# Side-chain swaps in a minibinder against glutathione transferase

The target was a glutathione transferase from Macrostomum lignano. Its site was mostly helical, with hydrophobic patches set among many arginines.

Target sequence: MSLKVYYDLMSQPARAVLLFLKKNSIEHTPVLIDLRRRAHLTDEFRQVNHFQRVPAIEDSGFCLSESAAILRYLCRRFPCPDHWYPKDLQARARIDQYLDWQHLNTRLNAALLFQTLVIRPRATGQPVDQQRADFYRQELAGTLDHLENFFLRDTPYLAADRISIADLLAACELEQPTACGFSYSAESHPRLLAWMGRVKADLAPHFEEAHRILYMVRDRYNSRQLDTGSGGGPAPRI

Starting binder, 82 residues: MSRRDRDEALQFIFDFFDWDILDYLFSALDRDDSEEADDLLFDLYEAFANLQDPDSDDPIENAADFFDAFDDAAEFVRRRRR

A model of the two together, with the target as the first chain:
Amino acid sequence: MSLKVYYDLMSQPARAVLLFLKKNSIEHTPVLIDLRRRAHLTDEFRQVNHFQRVPAIEDSGFCLSESAAILRYLCRRFPCPDHWYPKDLQARARIDQYLDWQHLNTRLNAALLFQTLVIRPRATGQPVDQQRADFYRQELAGTLDHLENFFLRDTPYLAADRISIADLLAACELEQPTACGFSYSAESHPRLLAWMGRVKADLAPHFEEAHRILYMVRDRYNSRQLDTGSGGGPAPRI
Amino acid sequence: MSRRDRDEALQFIFDFFDWDILDYLFSALDRDDSEEADDLLFDLYEAFANLQDPDSDDPIENAADFFDAFDDAAEFVRRRRR
Repeated sequence: MSLKVYYDLMSQPARAVLLFLKKNSIEHTPVLIDLRRRAHLTDEFRQVNHFQRVPAIEDSGFCLSESAAILRYLCRRFPCPDHWYPKDLQARARIDQYLDWQHLNTRLNAALLFQTLVIRPRATGQPVDQQRADFYRQELAGTLDHLENFFLRDTPYLAADRISIADLLAACELEQPTACGFSYSAESHPRLLAWMGRVKADLAPHFEEAHRILYMVRDRYNSRQLDTGSGGGPAPRI
Repeated sequence: MSRRDRDEALQFIFDFFDWDILDYLFSALDRDDSEEADDLLFDLYEAFANLQDPDSDDPIENAADFFDAFDDAAEFVRRRRR
């Protein structure tokens, strides 16, 4: 029996899949995707564009992509506590409600803010498009309000009294904007902050290990902001 | 920008860009029957292919075009779900 996990630690949902496997002591072979080697395979990419993406798994020849589908599969395929994806219909439906909602809310808005503040300026040499960044901050704030006031109103986790695959995806996603200066507010979103602390504690030390590359990006970003603010020197390139 | 600088920029995109969102957008556009979705899908595939072209004369412009195509696709999909 072999389970391969195709990943990159800068991918939010790939971190969620790795965290699930590590937290539940599921044996796996992590396979780092070297996208540079794939840059010359444009026609081949079109023919097999659903494979070799992060996250993806191969379970004894069965290939699967899409992080929510992967997490649902792993919960059914391997022994793990039921609370990750309960068999109970209504409990499961609450998790699925978040997983379906998150694509255009948590996922999109957090990732696009990071892309706008970090990835695009680095890749193009252009300055940050502040108007686009402000729009994504505003959309993210709407997402945070819904997490705070709907998903976390009555339960300590997004869908239940226990951690689930919904919390894995959400926590990894919401960590991404912190690498580019975003801060969550205890005044605006106290339940969300308490929830983040709970998830990170539940997943320690694996959460910190999975985020080490993101934290290097964060620390580099924060160092350049302090130098700019305190010294008045030229703005960092990155 | 030297060739080394361009290669590093492209590697940075490939290492850090959110490919799961790209897959979601491809799937959402493919399922939409509108002519606009078909045009956006083609544009996104073309921009992604151009981003990966090792022989491109202007890889920085290809990167900018890719992000524009990505943002256009994301805006369309957002509109269709509201």

Nothing was measured at the bench, and all structures and binding outcomes were computed predictions.

In the starting model, binder helix 1 lay against target L35, R36, I119 and A123, and helix 2 met target R53, L104 and R107. Helix 4 ran along the target from L104 to T124. Each design was made from the best so far, called the reference, and compared with it.

## 1. P54A and F67V

Swapping in P54A and F67V pushed predicted binding downward. Binder P54, in a loop, had made no lasting contact, while F67 in helix 4 had rested against target Q115, I119 and R120. The variant could not be placed reliably. Valine may have been too short for that patch, though losing the proline could also have mattered. The starting design remained the reference.

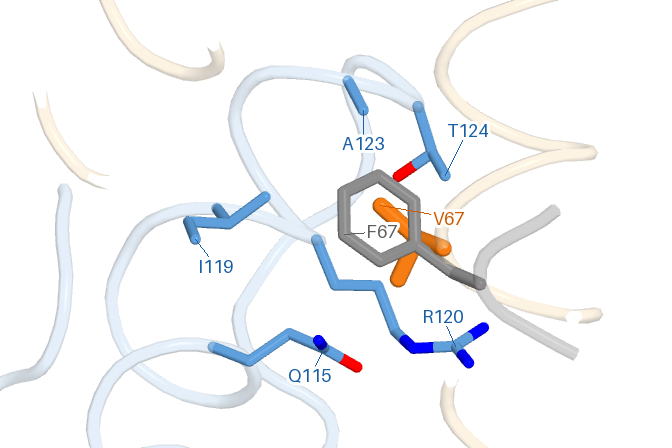
Binder F67V, with the old side chain gray and the new one orange, near target Q115, I119 and R120 in blue. Here and below, any dashes link polar atoms that lie close in one sampled model; the text goes by what most predictions agree on, which may be fewer bonds.

## 2. D7E, D20E and I60T

Of the reference and the D7E, D20E, I60T variant, the better predicted binder was the variant. In helix 2, binder D20 had touched target P13 and formed a salt bridge with target R107. E20 kept both and hydrogen-bonded to target S67, including its backbone, despite nearing the acidic target E66. Binder position 7 still had no steady partner, and T60 met target T124 as isoleucine had. Glutamate's extra reach at 20 was thus the likeliest explanation. All three swaps were carried forward.

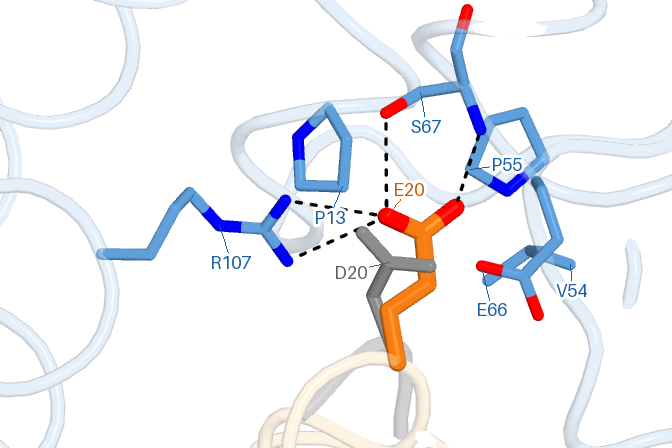
Binder D20E with target P13, E66, S67 and R107.

## 3. F67L, F70L and A74N

With F67L, F70L and A74N, the interface was predicted to bind far worse. These helix 4 positions had formed a hydrophobic strip: binder F67 on target I119 and its neighbours, F70 on target L112 and Q115, and A74 on target L108. No dependable pose emerged. Removing two rings while adding a polar amide may have been too much at once. The reference stood.

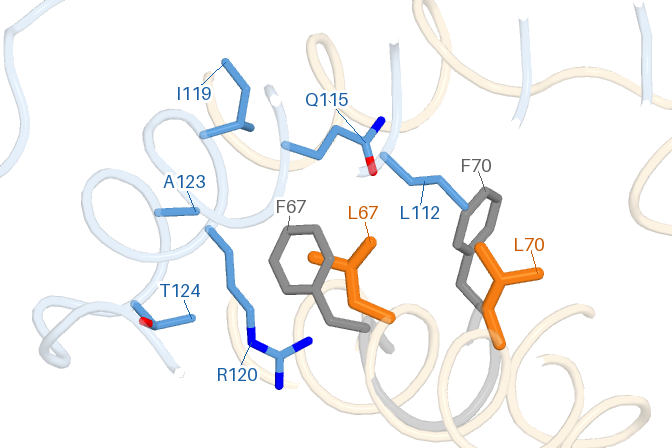
Binder F67L and F70L with target L112, Q115, I119 and R120.

## 4. D18A and V77F

Together, D18A and V77F lowered predicted binding. Binder loop residue D18 had formed a salt bridge with target R107, whereas alanine only grazed target R107 and A111. Binder position 77 met target L104 with either side chain. Losing the bridge probably cost more than was gained by removing an acid near target E173. Neither swap was kept.

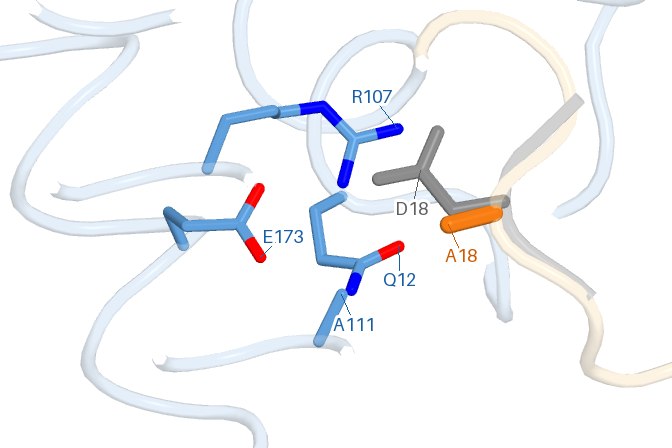
Binder D18A with target R107, A111 and E173.

## 5. Q11E, Y24R and R78K

Between the reference and the Q11E, Y24R, R78K variant, the reference was by far the better predicted binder. Binder Q11 had touched target R36, Y24 had covered target H103 and L104, and R78 had bonded to target N109 and E139. The variant's placement was too uncertain to give new contacts. Trading a ring for a positive charge at 24, facing an arginine-rich site, was a plausible but unisolated cause. The swaps were dropped.

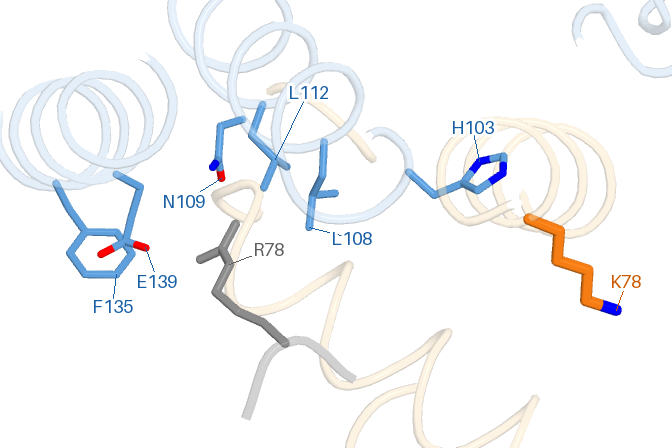
Binder R78K, laid onto the reference pose, with target L108, N109 and E139.

## 6. E7K and E20D

For the E7K, E20D variant, the modelled interface bound worse. Binder position 7 had no regular partner with either charge. Aspartate at 20 kept the salt bridge to target R107 but lost the hydrogen bonds to target S67 and the packing against target P13. This supported the idea that length mattered there as well as charge. The reference kept both glutamates.

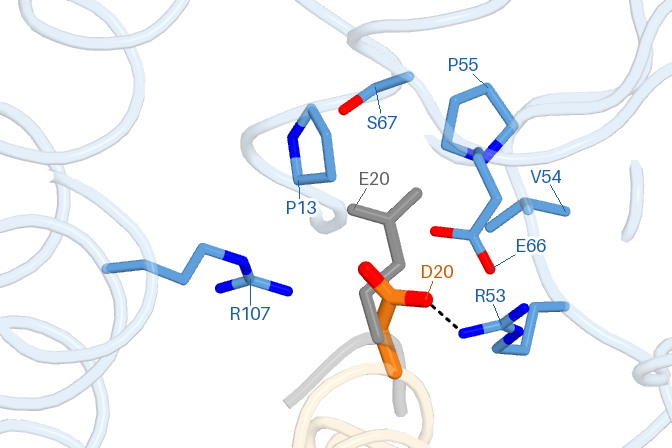
Binder E20D with target P13, E66, S67 and R107.

## 7. I13S and A63G

The pair I13S and A63G drove computed binding down. Binder I13 had leaned on target A123, which serine scarcely reached, and glycine gave up the faint contact of binder A63 with target A123 and T124. Binder F12 also lost target V118. Thinner hydrophobic cover, perhaps with a helix loosened by glycine, could explain the decline. Both swaps were discarded.

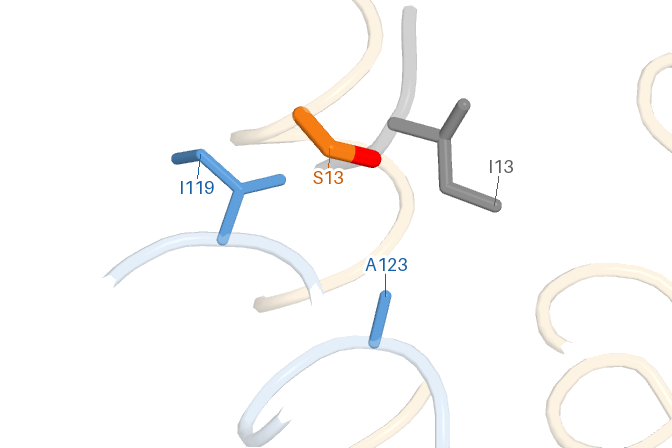
Binder I13S with target I119 and A123.

## 8. F14Q, I21M and Y24S

Of the reference and the F14Q, I21M, Y24S design, the predictions preferred the reference. Binder F14 had sat against target L35, which glutamine only brushed. Serine at 24 lost the tyrosine's contacts with target H103 and L104. Binder M21 kept target R107 and added target L108, apparently too little to offset two missing rings. The reference was unchanged.

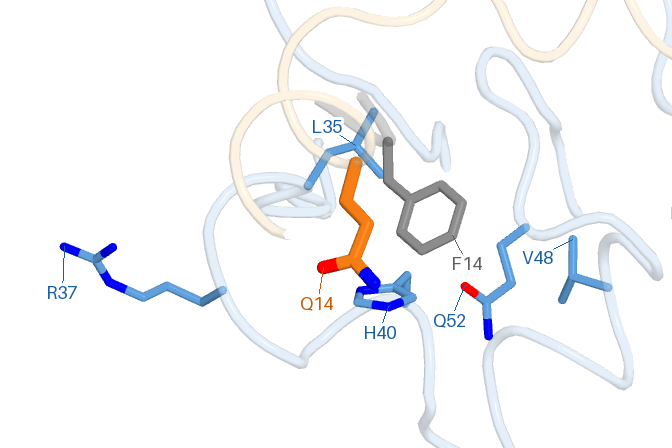
Binder F14Q with target L35, R37 and H40.

## 9. F12Y, E20Q and F67D

With F12Y, E20Q and F67D, the interface was expected to bind far worse. Binder F12 had contacted target V118, I119 and R122, but no trustworthy pose showed what tyrosine did. Glutamine at 20 removed the charge that had paired with target R107, and aspartate at 67 put a charge where a ring had covered target I119. Either could have contributed, and none of the swaps was kept.

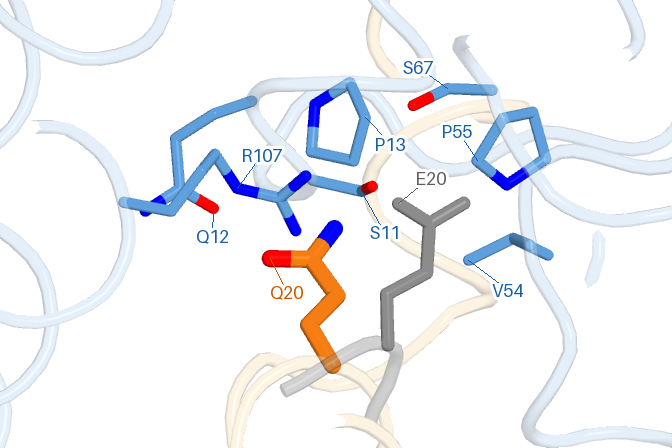
Binder E20Q, laid onto the reference pose, with target P13, S67 and R107.

## 10. A63E and F67L

Combining A63E and F67L sent predicted binding sharply downward. Binder A63 had sat at the fringe of target A123 and T124, a helical turn from binder F67, which also met target A123. The variant had no convincing placement. A long, charged side chain at 63 may have crowded that corner, though this design could not separate the two swaps. The reference held.

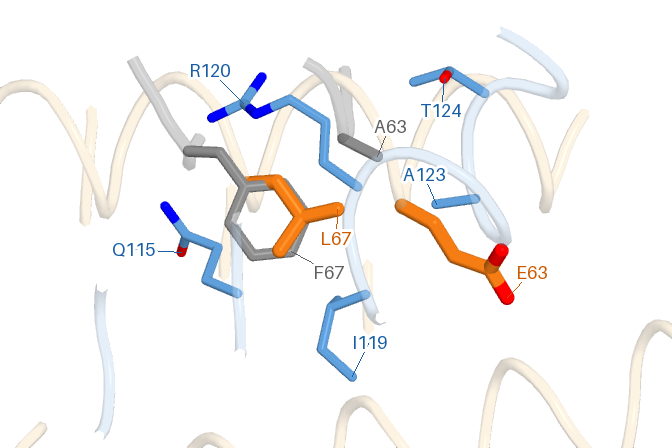
Binder F67L and A63E with target I119, R120, A123 and T124.

## 11. D71E and R78K

Between the reference and the D71E, R78K variant, the stronger modelled binder was the variant. Binder E71 kept the aspartate's salt bridges to target R120 and R132 and its hydrogen bond to target Q115, and added packing and a hydrogen bond with target Y136. Binder K78 preserved the links to target N109 and E139 and also lay against target L108. These gains seemingly outweighed binder F17 and F70 easing off target Q115. Both swaps entered the reference.

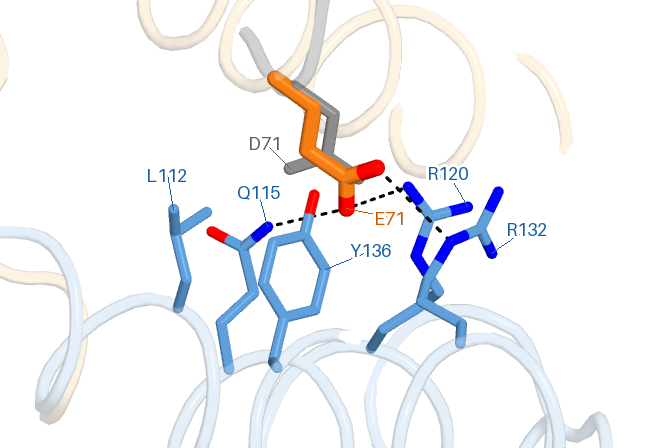
Binder D71E with target Q115, R120, R132 and Y136.

## 12. F67W and E71I

For the F67W, E71I design, the computed interface bound far worse. Its pose was unresolved, but isoleucine could not have replaced the salt bridges from binder E71 to target R120 and R132, or its hydrogen bonds. Tryptophan may also have been too bulky for the space binder F67 occupied beside target I119. Neither swap was retained.

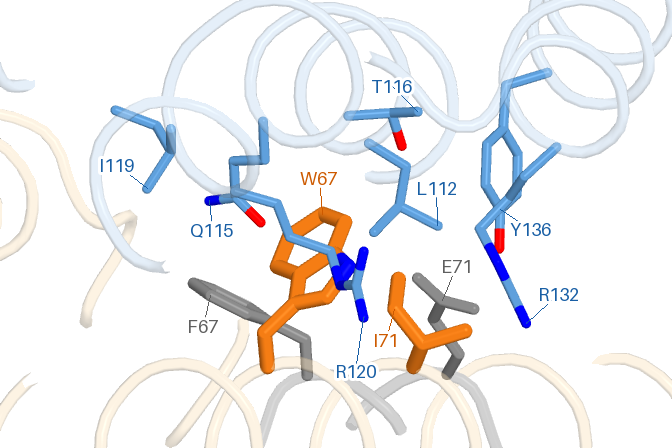
Binder E71I and F67W with target I119, R120, R132 and Y136.

## 13. D23M, A74L and E75L

Together, D23M, A74L and E75L pushed predicted binding steeply down. Binder D23 had formed a salt bridge with target R53, while methionine found no stable partner. Binder L74 still met target L108, and L75 settled against target F135, which glutamate had only skimmed. Elsewhere, binder Q11 lost a hydrogen bond to target R36. The missing bridge or extra bulk at 74 may have hurt, but the contacts did not fully explain so large a fall. The reference stayed.

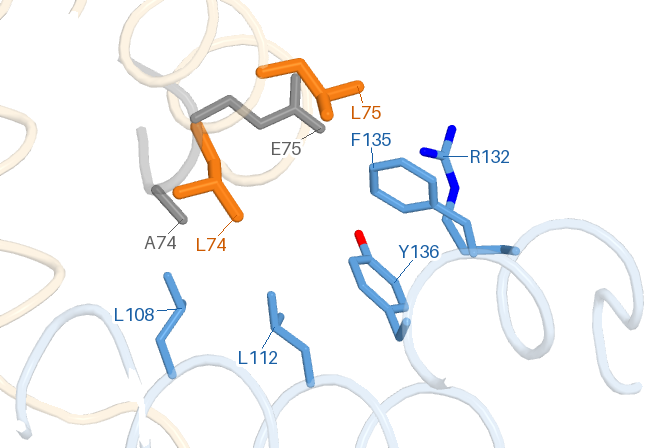
Binder A74L and E75L with target L108, F135 and Y136.

## 14. D15E, F17L and Q52F

Of the reference and the D15E, F17L, Q52F variant, neither was clearly the better predicted binder. Binder E15 gained contact with target M10 and a salt bridge to target R36, but stayed near target D8 and approached target D34, both acids. Binder position 17 remained marginal, and binder position 52 moved from target A39 to T42. Binder Q11 and F14 each lost an interaction with target R36, so gains and losses may have cancelled. The swaps were not carried forward.

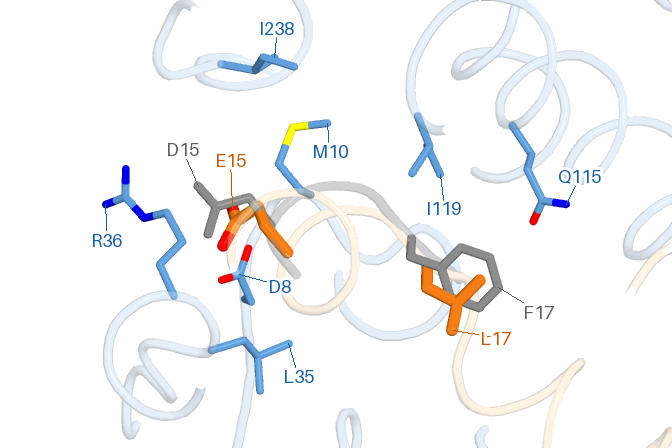
Binder D15E and F17L with target D8, M10, R36 and I119.

## 15. A9I, F12T and F67L

With A9I, F12T and F67L, the interface was predicted to bind better. Binder I9 met target A123 as alanine had, and T12 kept target I119 and R122 but lost V118. Binder L67 held target Q115, I119 and R120 while releasing A123, and binder F70 regained target Q115. The contacts offered no clear reason for the gain. Leucine was evidently acceptable at 67 here, which suggested that its companion swaps mattered in designs 3 and 10. This design became the reference.

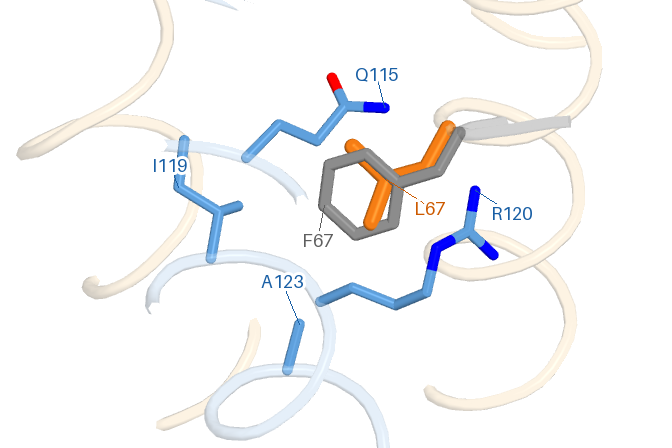
Binder F67L with target Q115, I119, R120 and A123.

## 16. R4E, F14A and D23G

The swaps R4E, F14A and D23G moved predicted binding essentially nowhere. Binder position 4 lost only glancing contacts, and A14 still touched target L35. Glycine at 23 gave up packing against target F51 and R53 and the salt bridge to the latter. That bridge therefore looked dispensable here, and an unlikely sole cause of the fall in design 13. The reference was retained.

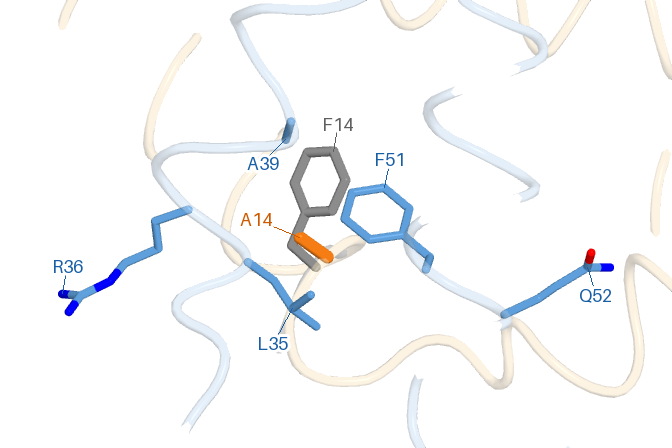
Binder F14A with target L35, R36 and A39.

## 17. F14W and E71D

Between the reference and the F14W, E71D variant, the better computed binder was the reference. Binder W14 met target L35 just as phenylalanine had. Aspartate at 71 kept the salt bridges to target R120 and R132 and picked up a hydrogen bond to target Q115, but no longer reached target Y136. As in design 11, reaching that tyrosine appeared to matter. Both swaps were dropped.

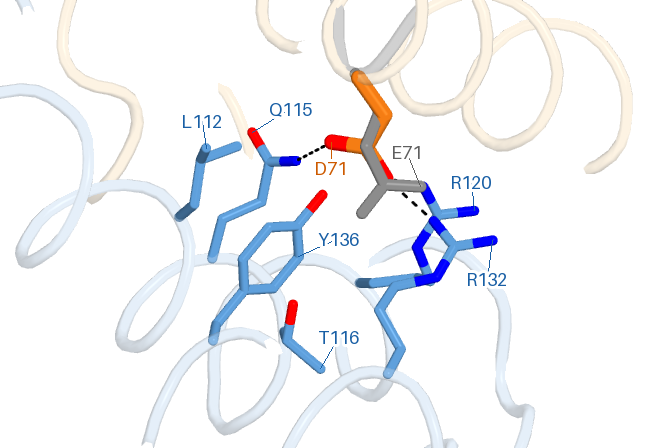
Binder E71D with target Q115, R120, R132 and Y136.

## 18. Q11E and D15E

For the Q11E, D15E variant, the modelled interface bound better. Binder E11 stayed against target R36 and added packing and a hydrogen bond with target H40. Binder D15 had sat near the like charges of target D8 and D34, whereas E15 lay against target R36 and formed a salt bridge with target R237. The longer acid seemed to trade repulsion for attraction. D15E had also appeared in design 14 without a net gain, so its value may have depended on its neighbours. Both swaps were kept.

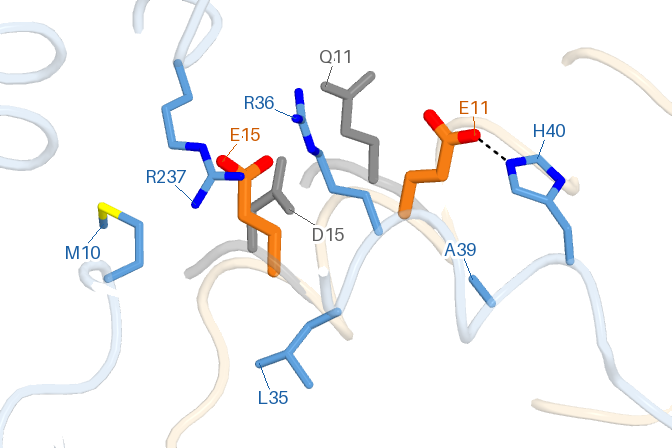
Binder D15E and Q11E with target R36, H40 and R237.

## The final design and what the target favored

Design 18 was the best overall, with a confidently modelled interface and far better predicted binding than the start. It carried D7E, A9I, Q11E, F12T, D15E, D20E, I60T, F67L, D71E and R78K.

Final binder: MSRRDREEILETIFEFFDWEILDYLFSALDRDDSEEADDLLFDLYEAFANLQDPDSDDPTENAADFLDAFEDAAEFVKRRRR

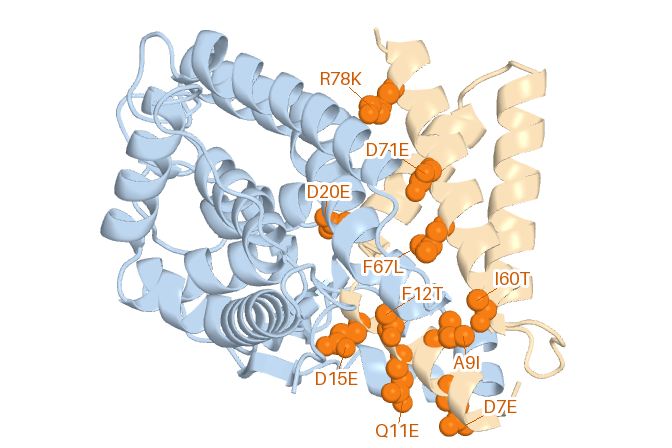
The whole final complex, with the target pale blue, the binder pale orange and the side chains that differ from the start as orange spheres.

Every design combined swaps, so the preferences at single positions were inferences. Most consistently, the predictions favored acids long enough to pair with a target arginine and reach a further partner: binder E20 with target R107 and S67, and binder E71 with target R120, R132 and Y136. They also favored binder D18 beside target R107, binder E11 and E15 facing target R36, H40 and R237, and a positive side chain at binder 78 opposite target E139.

Between these charged contacts, the predictions favored hydrophobic or aromatic cover: binder I13 on target A123, Y24 on target H103 and L104, leucine or phenylalanine at 67 on target I119, and F70 on target L112. Binder positions 12, 14 and 23 could accept smaller residues in some combinations. The predictions disfavored designs that shortened the acids at binder 20 or 71, removed the charge at 18, 20 or 71, replaced the ring at 24, enlarged the alanines at 63 or 74, or put valine, aspartate or tryptophan at 67.